A design review of nanobody substitutions against a ribonuclease P protein

The target was the ribonuclease P protein component from Bacteroidales.

Target sequence: MPASNKLSFRKEERLCSRKLIDKLFCGGVSRSMTAFPLRAIYLLIEEGTGGGKVQVLVSVPKKQLKLAVKRNRVKRQVREAYRRNKQILFDKLTPQKQLLIAFIWIDNQLHDSTNVQSKVVNLLNRIAERL

Starting nanobody, numbered sequentially rather than by an antibody scheme: QVQLVESGGGVVQAGGSLRLSCAASGSDFSRYAVAWYRQAPGNVRRLVAAISSDGDDTNYEDSVRGRFTISRDNAENTVSLQMNSLKPEDTAIYYCNVRFYDEEDDSLYDSWGQGTQVTVSS

Folding the sequences together gives this model.
């Protein structure tokens, strides 16, 4: 697949740092927006050591979807949509900045992949406008 | 669920100081980043200050930077907001807030206290 590295979702692009997760959710300066059935919370920070330029967390709460197979399906849908469309963000980021994003599922039902991709793209464009 | 109780509000003259306190019950505060918000009459709730779970990182809204200090005492399970050089525009209801991501249930939690009134007279 040509350009497969540009469309990958690498380990360093996954938001796993407890300190960065705390900043994203509790730093007080993160921004939030909704494109049902998704909510995005994001925070632009100064370039640090380690981790990718954009780091992504996908949250699918157990209280919304009880079955693990359904939650994993949603996570795959959201990650795939991000992976294919993340260049929207990279075109707008400066070398000195990193971006943290959480995509949060806010519905108790599954949605088809076309709808999920449409909403991820909507959120990515709106975030990019503010970068 | 964390239950939050604010205290320390009151009436003070401009230039004075107050110390707000937020206490948690039924839960260990040391797991959570904590923020203070305020809401003036007719306005939306706005961030004032936030402190990370370990206390190492703080953030302040520009209008209070240098006048307000957020701190935490995890042994006493409390977070405080020291407010110095108070101005009439600081008059608001002040709310304590915790937000945390629980990896086990993959959920963001958001809890608020009842609020404490601060009134700064000129």
């Amino acid at each position: 697949m040509p350009a497969s590295n540009k469309l990958s979702f690498r380990k360093e692009e996954r938001l796993c740092s407890r300190k960065l997760i705390d900043k994203l959710f509790c730093g007080g300066v993160s921004r939030s927006m909704t494109a049902f059935p998704l909510r995005a919370i994001y925070l632009l920070i100064e370039e640090g050591t380690g981790g990718g330029k954009v780091q992504v967390l996908v949250s699918v709460p157990k209280k919304q979807l009880k079955l693990a197979v359904k939650r994993n399906r949603v996570k795959r849908q959201v990650r795939e949509a991000y992976r294919r469309n993340k260049q929207i963000l990279f075109d707008k980021l400066t070398p000195q900045k990193q971006l943290l994003i959480a995509f949060i599922w806010i519905d108790n039902q599954l949605h088809d992949s076309t709808n999920v991709q449409s909403k991820v793209v909507n959120l990515l464009n709106r975030i990019a406008e503010r970068l | 669920q964390v239950q939050l109780v604010e205290s320390g509000g009151g009436v003070v003259q401009a230039g004075g100081s107050l110390r707000l306190s937020c206490a948690a019950s039924g839960s260990d505060f040391s797991r959570y980043a904590v923020a203070w918000y305020r809401q003036a009459p007719g306005n939306v709730r706005r961030l004032v200050a936030a402190i990370s779970s370990d206390g190492d990182d703080t953030n302040y809204e520009d209008s209070v930077r240098g006048r307000f200090t957020i701190s935490r005492d995890n042994a006493e399970n409390t977070v405080s907001l020291q407010m110095n050089s108070l101005k009439p525009e600081d008059t608001a209801i002040y709310y304590c807030n915790v937000r945390f991501y629980d990896e086990e249930d993959d959920s963001l939690y958001d809890s608020w206290g009842q609020g404490t009134q601060v009134t700064v007279s000129s």

All structures and binding changes described here came from a computer model's assessment of each mutant's interface, and none was measured.

The first mutant, Asp106Leu with Ser107Val in CDR3, gave a large loss in predicted affinity against the starting design. Asp106 had formed a salt bridge with target Lys75 and hydrogen bonds with target Ser59 and Val60, whereas Ser107 only grazed the surface. The model could not place the mutant reliably. Losing the acid was the likelier cause, since leucine can neither pair with lysine nor hydrogen bond through its side chain.

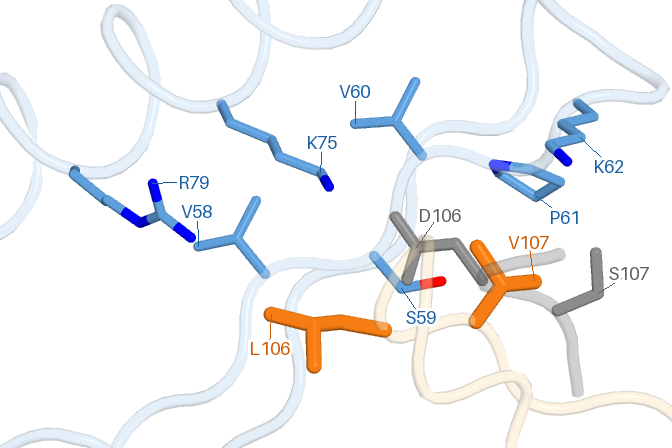
Asp106Leu and Ser107Val near target Ser59, Val60 and Lys75, with old side chains gray, new ones orange and target residues blue. Dashes in these pictures mark polar contacts in a single prediction; the text counts only contacts that most of the models share.

The Phe100Lys, Leu108Ile, Asp110Ser mutant showed better predicted binding and became the running best. Within CDR3, Ile108 kept leucine's hydrophobic contact with target Phe25, Lys100 brushed target Cys26 where phenylalanine had made no lasting contact, and position 110 stayed off the target. Binder Ser53 gained hydrogen bonds to target Arg18 and Asp22, while binder Glu103 lost its salt bridge to that arginine. No single substitution could be credited.

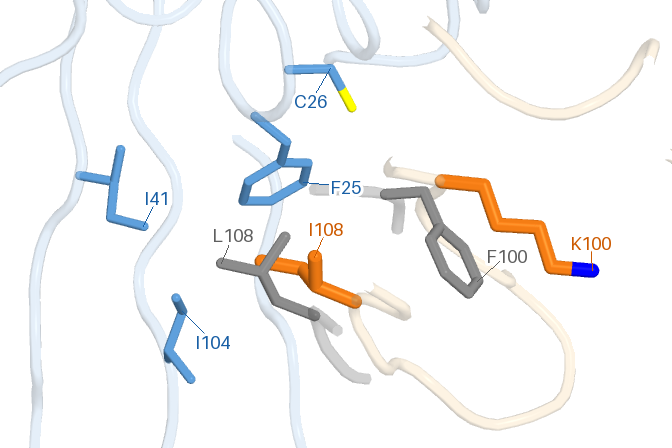
Leu108Ile and Phe100Lys near target Phe25, Cys26 and Ile104.

With Ser30Asp, Ala33Arg and Arg99Pro, predicted affinity fell far below the running best. In CDR1, Asp30 lost serine's backbone hydrogen bond to target Arg18. Ala33 had nestled against target Asp22 and Cys26, but the much longer arginine reached the backbone of target Leu24, Phe25 and Gly28. Pro99 in CDR3 still touched target Cys26. The binder shifted and its Ser53 lost hydrogen bonds to the target helix, suggesting that arginine was too large for position 33, though proline may also have distorted CDR3.

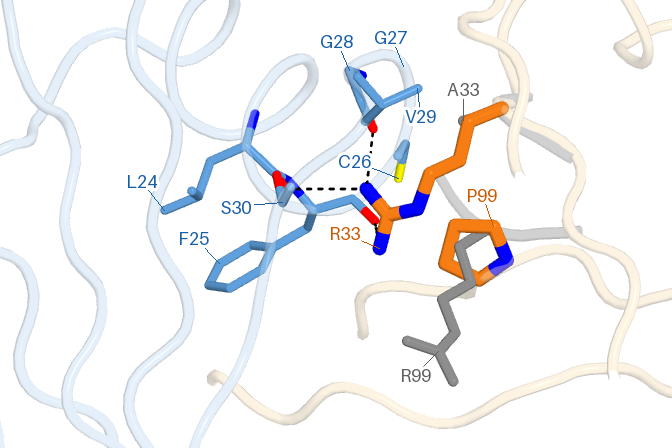
Ala33Arg and Arg99Pro near target Phe25, Cys26 and Gly28, with the old binder laid onto the new pose.

The Ser52Leu, Asn59Phe, Ser107Pro mutant showed reduced binding in the model. Each substitution enlarged a marginal contact: in CDR2, Leu52 met target Asp22, Lys23 and Cys26, and Phe59 met target Lys23, Gly27 and Val29, while Pro107 lay against target Phe25, Pro61 and Ile104. However, the binder moved, and its Ser53, Asp105 and Asp106 lost hydrogen bonds. The added hydrophobic contact apparently did not repay that disruption.

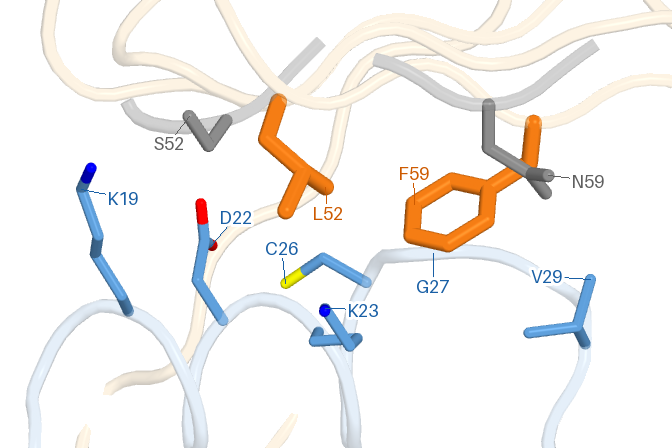
Ser52Leu and Asn59Phe near target Asp22, Lys23, Cys26 and Val29.

Combining Arg31Gln, Arg99Asp and Ile108Leu seemed to hurt predicted binding badly. No dependable bound structure emerged. Arg31 in CDR1 had only skimmed target Arg18, and leucine at 108 had been tolerated in the starting design. Suspicion therefore fell on Arg99Asp, which replaced a long side chain resting on target Cys26 with a short, oppositely charged one.

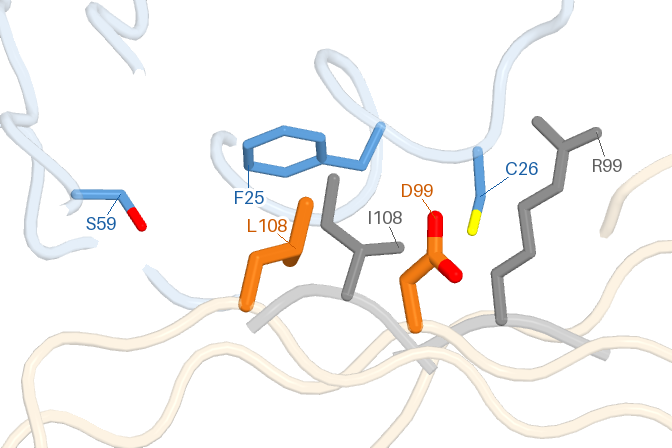
Ile108Leu and Arg99Asp near target Phe25, Cys26 and Ser59.

The Arg99Asn, Tyr101Asp, Ile108Thr mutant, assessed against the target, gave a steep loss in computed affinity. Its position on the target was uncertain. Tyr101 had covered target Ile21, Phe25 and Leu57, with Ile108 also on Phe25 and Arg99 on the adjacent Cys26. Smaller polar residues at all three CDR3 positions probably left this hydrophobic patch without a partner.

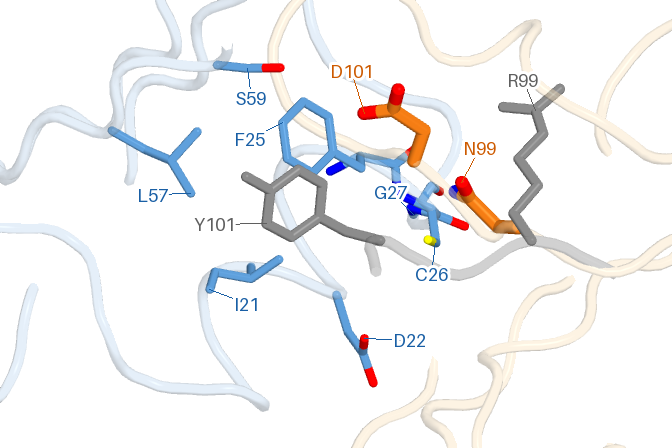
Tyr101Asp and Arg99Asn near target Ile21, Phe25, Cys26 and Leu57, with the mutant laid onto the earlier pose.

The Ser53Asn, Asp106Ala, Ser107Ile mutant showed poorer predicted binding. Asn53 in CDR2 gave up serine's hydrogen bonds to target Arg18 and Asp22. Ala106 touched target Pro61 but lost the salt bridge to target Lys75 and the hydrogen bonds beside it, and Ile107 merely brushed target Lys63. Either of the lost polar anchors could have explained the decline.

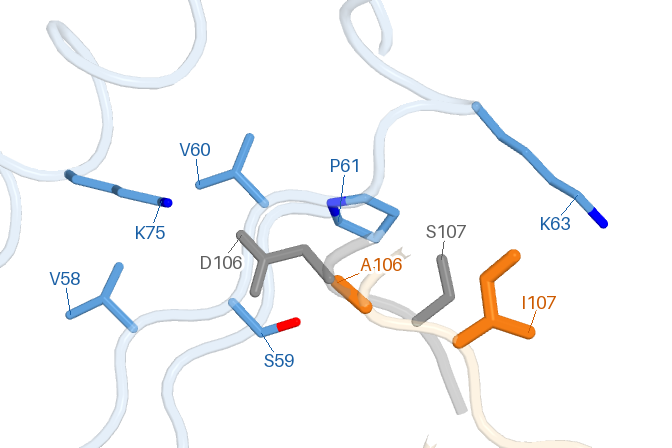
Asp106Ala and Ser107Ile near target Ser59, Pro61, Lys63 and Lys75.

With Arg31Gln, Asp57Gln and Lys100Trp, modelled affinity decreased relative to the running best. Asp57 in CDR2 had formed a salt bridge with target Lys19, whereas neutral glutamine only grazed target Lys23. Neither Gln31 nor Trp100 held a contact. Losing an acid opposite these lysines was the most plausible cost.

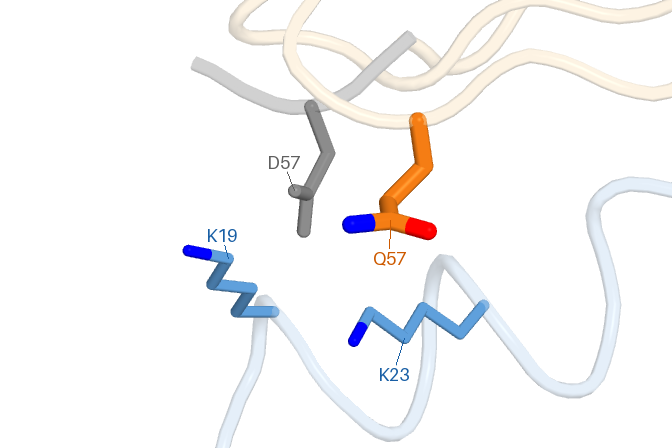
Asp57Gln near target Lys19 and Lys23.

The Asp105Glu, Ser107Thr mutant showed essentially unchanged predicted binding and was not kept. Glu105 lost aspartate's salt bridge to target Lys62 but preserved the hydrogen bond between their backbones. Thr107 sat more closely on target Pro61, and binder Ser53 lost its bond to target Arg18. The salt bridge at 105 thus appeared dispensable, unless threonine compensated for it.

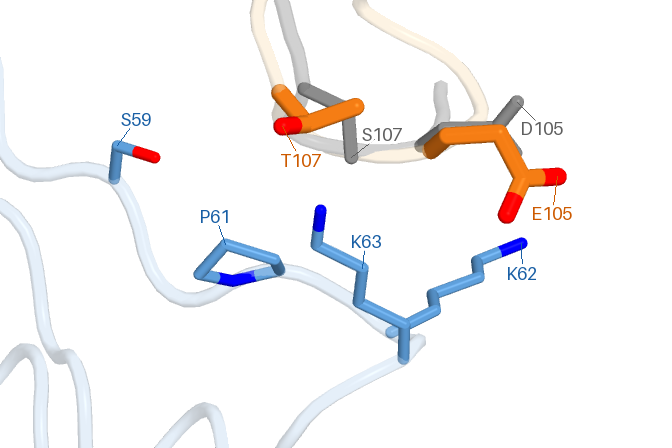
Asp105Glu and Ser107Thr near target Pro61 and Lys62.

Together, Ser53Gly, Asp56Asn and Tyr101Asn appeared to hurt severely in the prediction. The model found no convincing placement. Asp56 in CDR2 had been only lightly engaged with target Lys19, but glycine removed Ser53's hydrogen-bonding hydroxyl, and asparagine removed the ring covering target Ile21, Phe25 and Leu57. As with the mutant containing Tyr101Asp, the result suggested a need for that ring without isolating it.

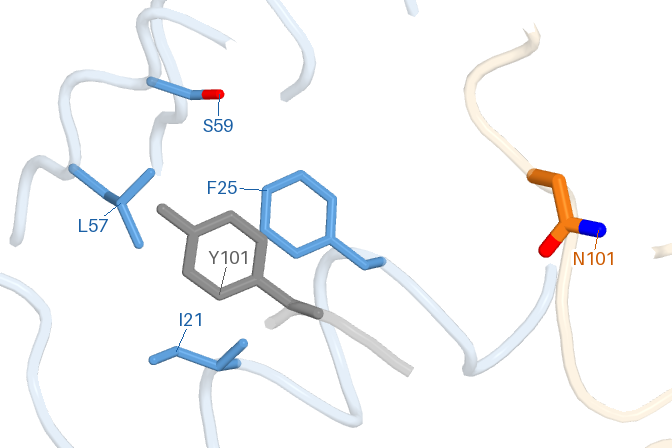
Tyr101Asn near target Ile21, Phe25 and Leu57, with the mutant laid onto the earlier pose.

The Ser53Leu, Asp57Tyr mutant gave a loss in predicted affinity. Leu53 leaned on target Asp22 without serine's hydrogen bonds, and Tyr57 traded the salt bridge with target Lys19 for contact with target Lys23 and Val29. Binder Asp54 and Glu103 picked up salt bridges, but the charged face of the target helix evidently suited the polar originals better.

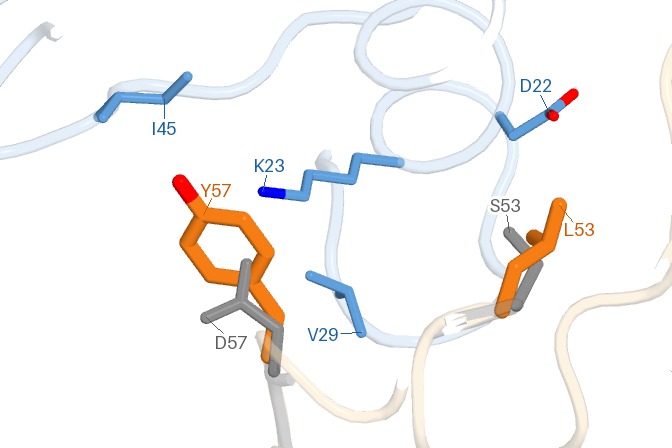
Asp57Tyr and Ser53Leu near target Asp22, Lys23 and Val29, with the old binder laid onto the new pose.

The Ala33Val, Asp106Glu mutant showed better computed binding and became the running best. Val33 offered slightly more hydrophobic bulk to the same target residues, Asp22 and Cys26. Glu106 retained the salt bridge with target Lys75 and the hydrogen bonds with target Ser59 and Val60. Binder Tyr101 gained a hydrogen bond to target Ser59 and binder Glu103 regained target Arg18, although binder Ser53 lost its hydrogen bonds. Both substitutions conserved the existing chemistry, and their contributions could not be separated.

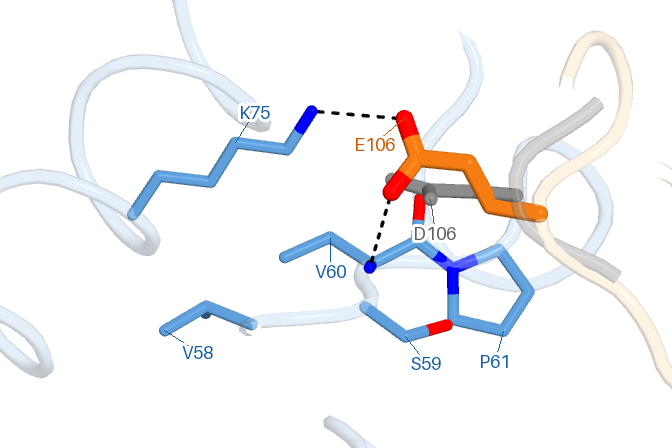
Asp106Glu near target Ser59, Val60 and Lys75.

With Glu103Pro, Ser107Glu and Ile108Leu, predicted affinity dropped below the running best. Pro103 exchanged the salt bridge with target Arg18 for contact with target Cys16 and Ile21. Glu107 lay against target Lys62 without forming a salt bridge, and Leu108 stayed on target Phe25. The binder shifted, and its Tyr101 and Asp105 lost hydrogen bonds. Proline may have constrained CDR3 unfavorably, but the contacts did not settle the cause.

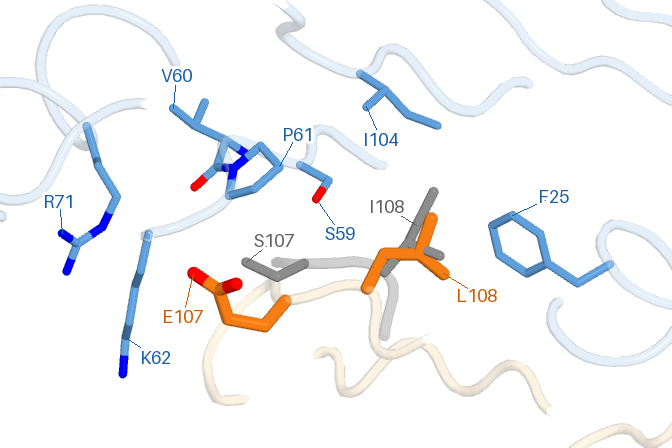
Ser107Glu and Ile108Leu near target Phe25, Pro61 and Lys62, with the old binder laid onto the new pose.

The Lys100Asn, Glu104Ser, Glu106Lys mutant showed greatly reduced binding in the model. Asn100 made only glancing contacts, and Ser104 lost the backbone hydrogen bond to target Lys62. Lys106 put a positive charge beside target Lys75, forfeiting glutamate's salt bridge and hydrogen bonds, and the binder moved. The charge reversal was the likeliest cause, in keeping with the other mutants lacking an acid at 106.

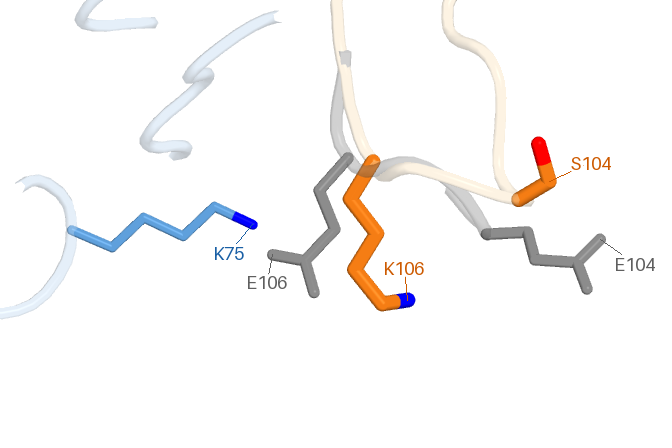
Glu106Lys and Glu104Ser with target Lys75, with the old binder laid onto the new pose.

The Arg31Tyr, Ser53Lys, Asp105His combination seemed to do little to predicted affinity and was not kept. Tyr31 removed a positive charge near target Arg18 but made no contact itself. Lys53 formed a salt bridge with target Asp22, and His105 kept the backbone hydrogen bond to target Lys62. Binder Asp57 switched from target Lys19 to Lys23, while binder Tyr101 slipped off target Leu57. Gains and losses may have cancelled.

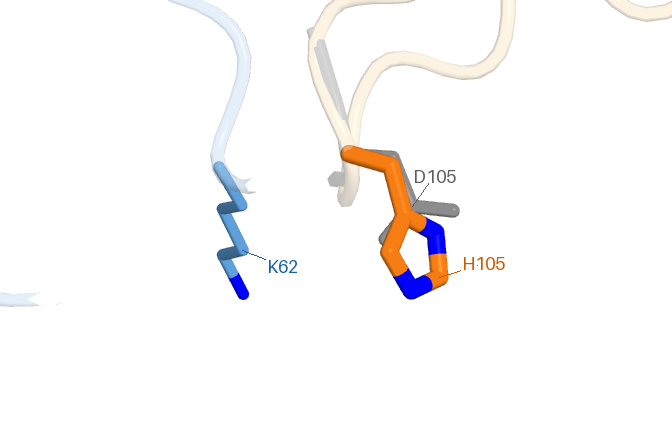
Asp105His beside target Lys62.

The Val33Leu, Glu106Leu, Ser107Met mutant gave a large loss in expected affinity. No trustworthy complex was obtained. Leucine at 106 again removed the partner of target Lys75, and Leu33 may have crowded target Asp22 and Cys26. Met107 replaced a serine that had scarcely reached the target.

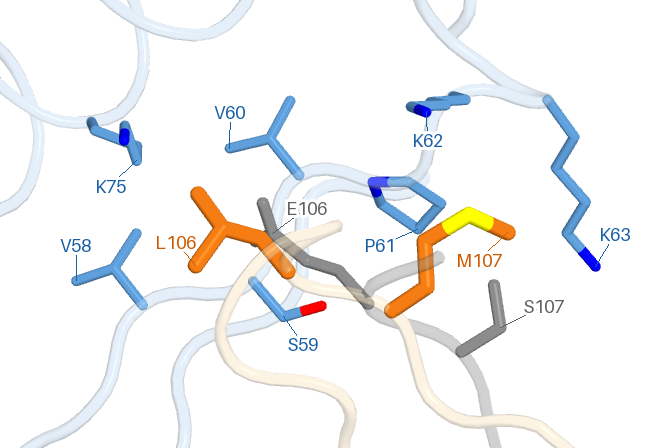
Glu106Leu and Ser107Met near target Val60, Pro61 and Lys75.

The Arg31Lys, Glu103Leu, Glu104Asp mutant showed better predicted binding and became the running best. Lys31 no longer held a positive charge close to target Arg18. Leu103 replaced the salt bridge to that arginine with hydrophobic contact on target Cys16, and Asp104 lost the backbone hydrogen bond to target Lys62. The binder shifted, bringing its Val33 onto target Phe25, Ala50 onto target Cys26 and Ser52 onto target Asp22. Closer packing and less repulsion may have helped, but the mutant containing Glu103Pro had shared several of these contact changes and fared worse, so the explanation remained incomplete.

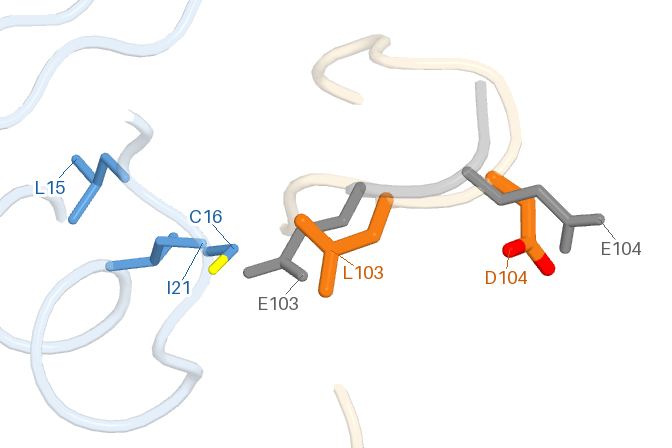
Glu103Leu and Glu104Asp near target Leu15, Cys16 and Ile21, with the old binder laid onto the new pose.

That mutant was the best overall, with a confidently modelled interface and far better predicted binding than the start. It carried Arg31Lys, Ala33Val, Phe100Lys, Glu103Leu, Glu104Asp, Asp106Glu, Leu108Ile and Asp110Ser.

Final sequence: QVQLVESGGGVVQAGGSLRLSCAASGSDFSKYVVAWYRQAPGNVRRLVAAISSDGDDTNYEDSVRGRFTISRDNAENTVSLQMNSLKPEDTAIYYCNVRKYDLDDESIYSSWGQGTQVTVSS

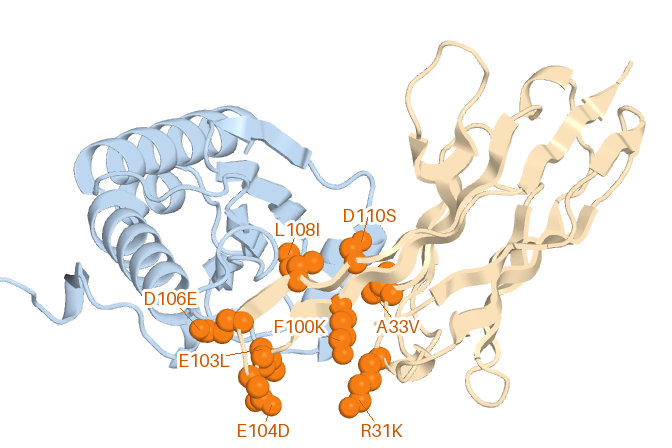
The whole final complex, with the target pale blue, the binder pale orange and side chains differing from the start as orange spheres.

The predictions favored a binder that covered the target's hydrophobic patch at Ile21, Phe25, Cys26 and Leu57 and met the surrounding positive charges with acids. On the binder, that meant an aromatic ring at 101, isoleucine or leucine at 108, the long arginine at 99 and a small hydrophobic residue such as valine at 33. Position 106 called for aspartate or glutamate facing target Lys75, with glutamate also reaching target Arg79 in the final model. The CDR2 aspartates at 54, 56 and 57 suited target Lys19 and Lys23, and position 53 did best with serine or lysine opposite target Asp22. Leucine at 103 fitted against target Cys16, while position 105 tolerated varied side chains.

The predictions disfavored removing the acid at 106 or 57, shortening the side chains at 99 or 101, enlarging position 33 beyond valine and adding hydrophobic bulk to CDR2. Since every mutant combined substitutions, these preferences were inferred from patterns across mutants rather than established individually.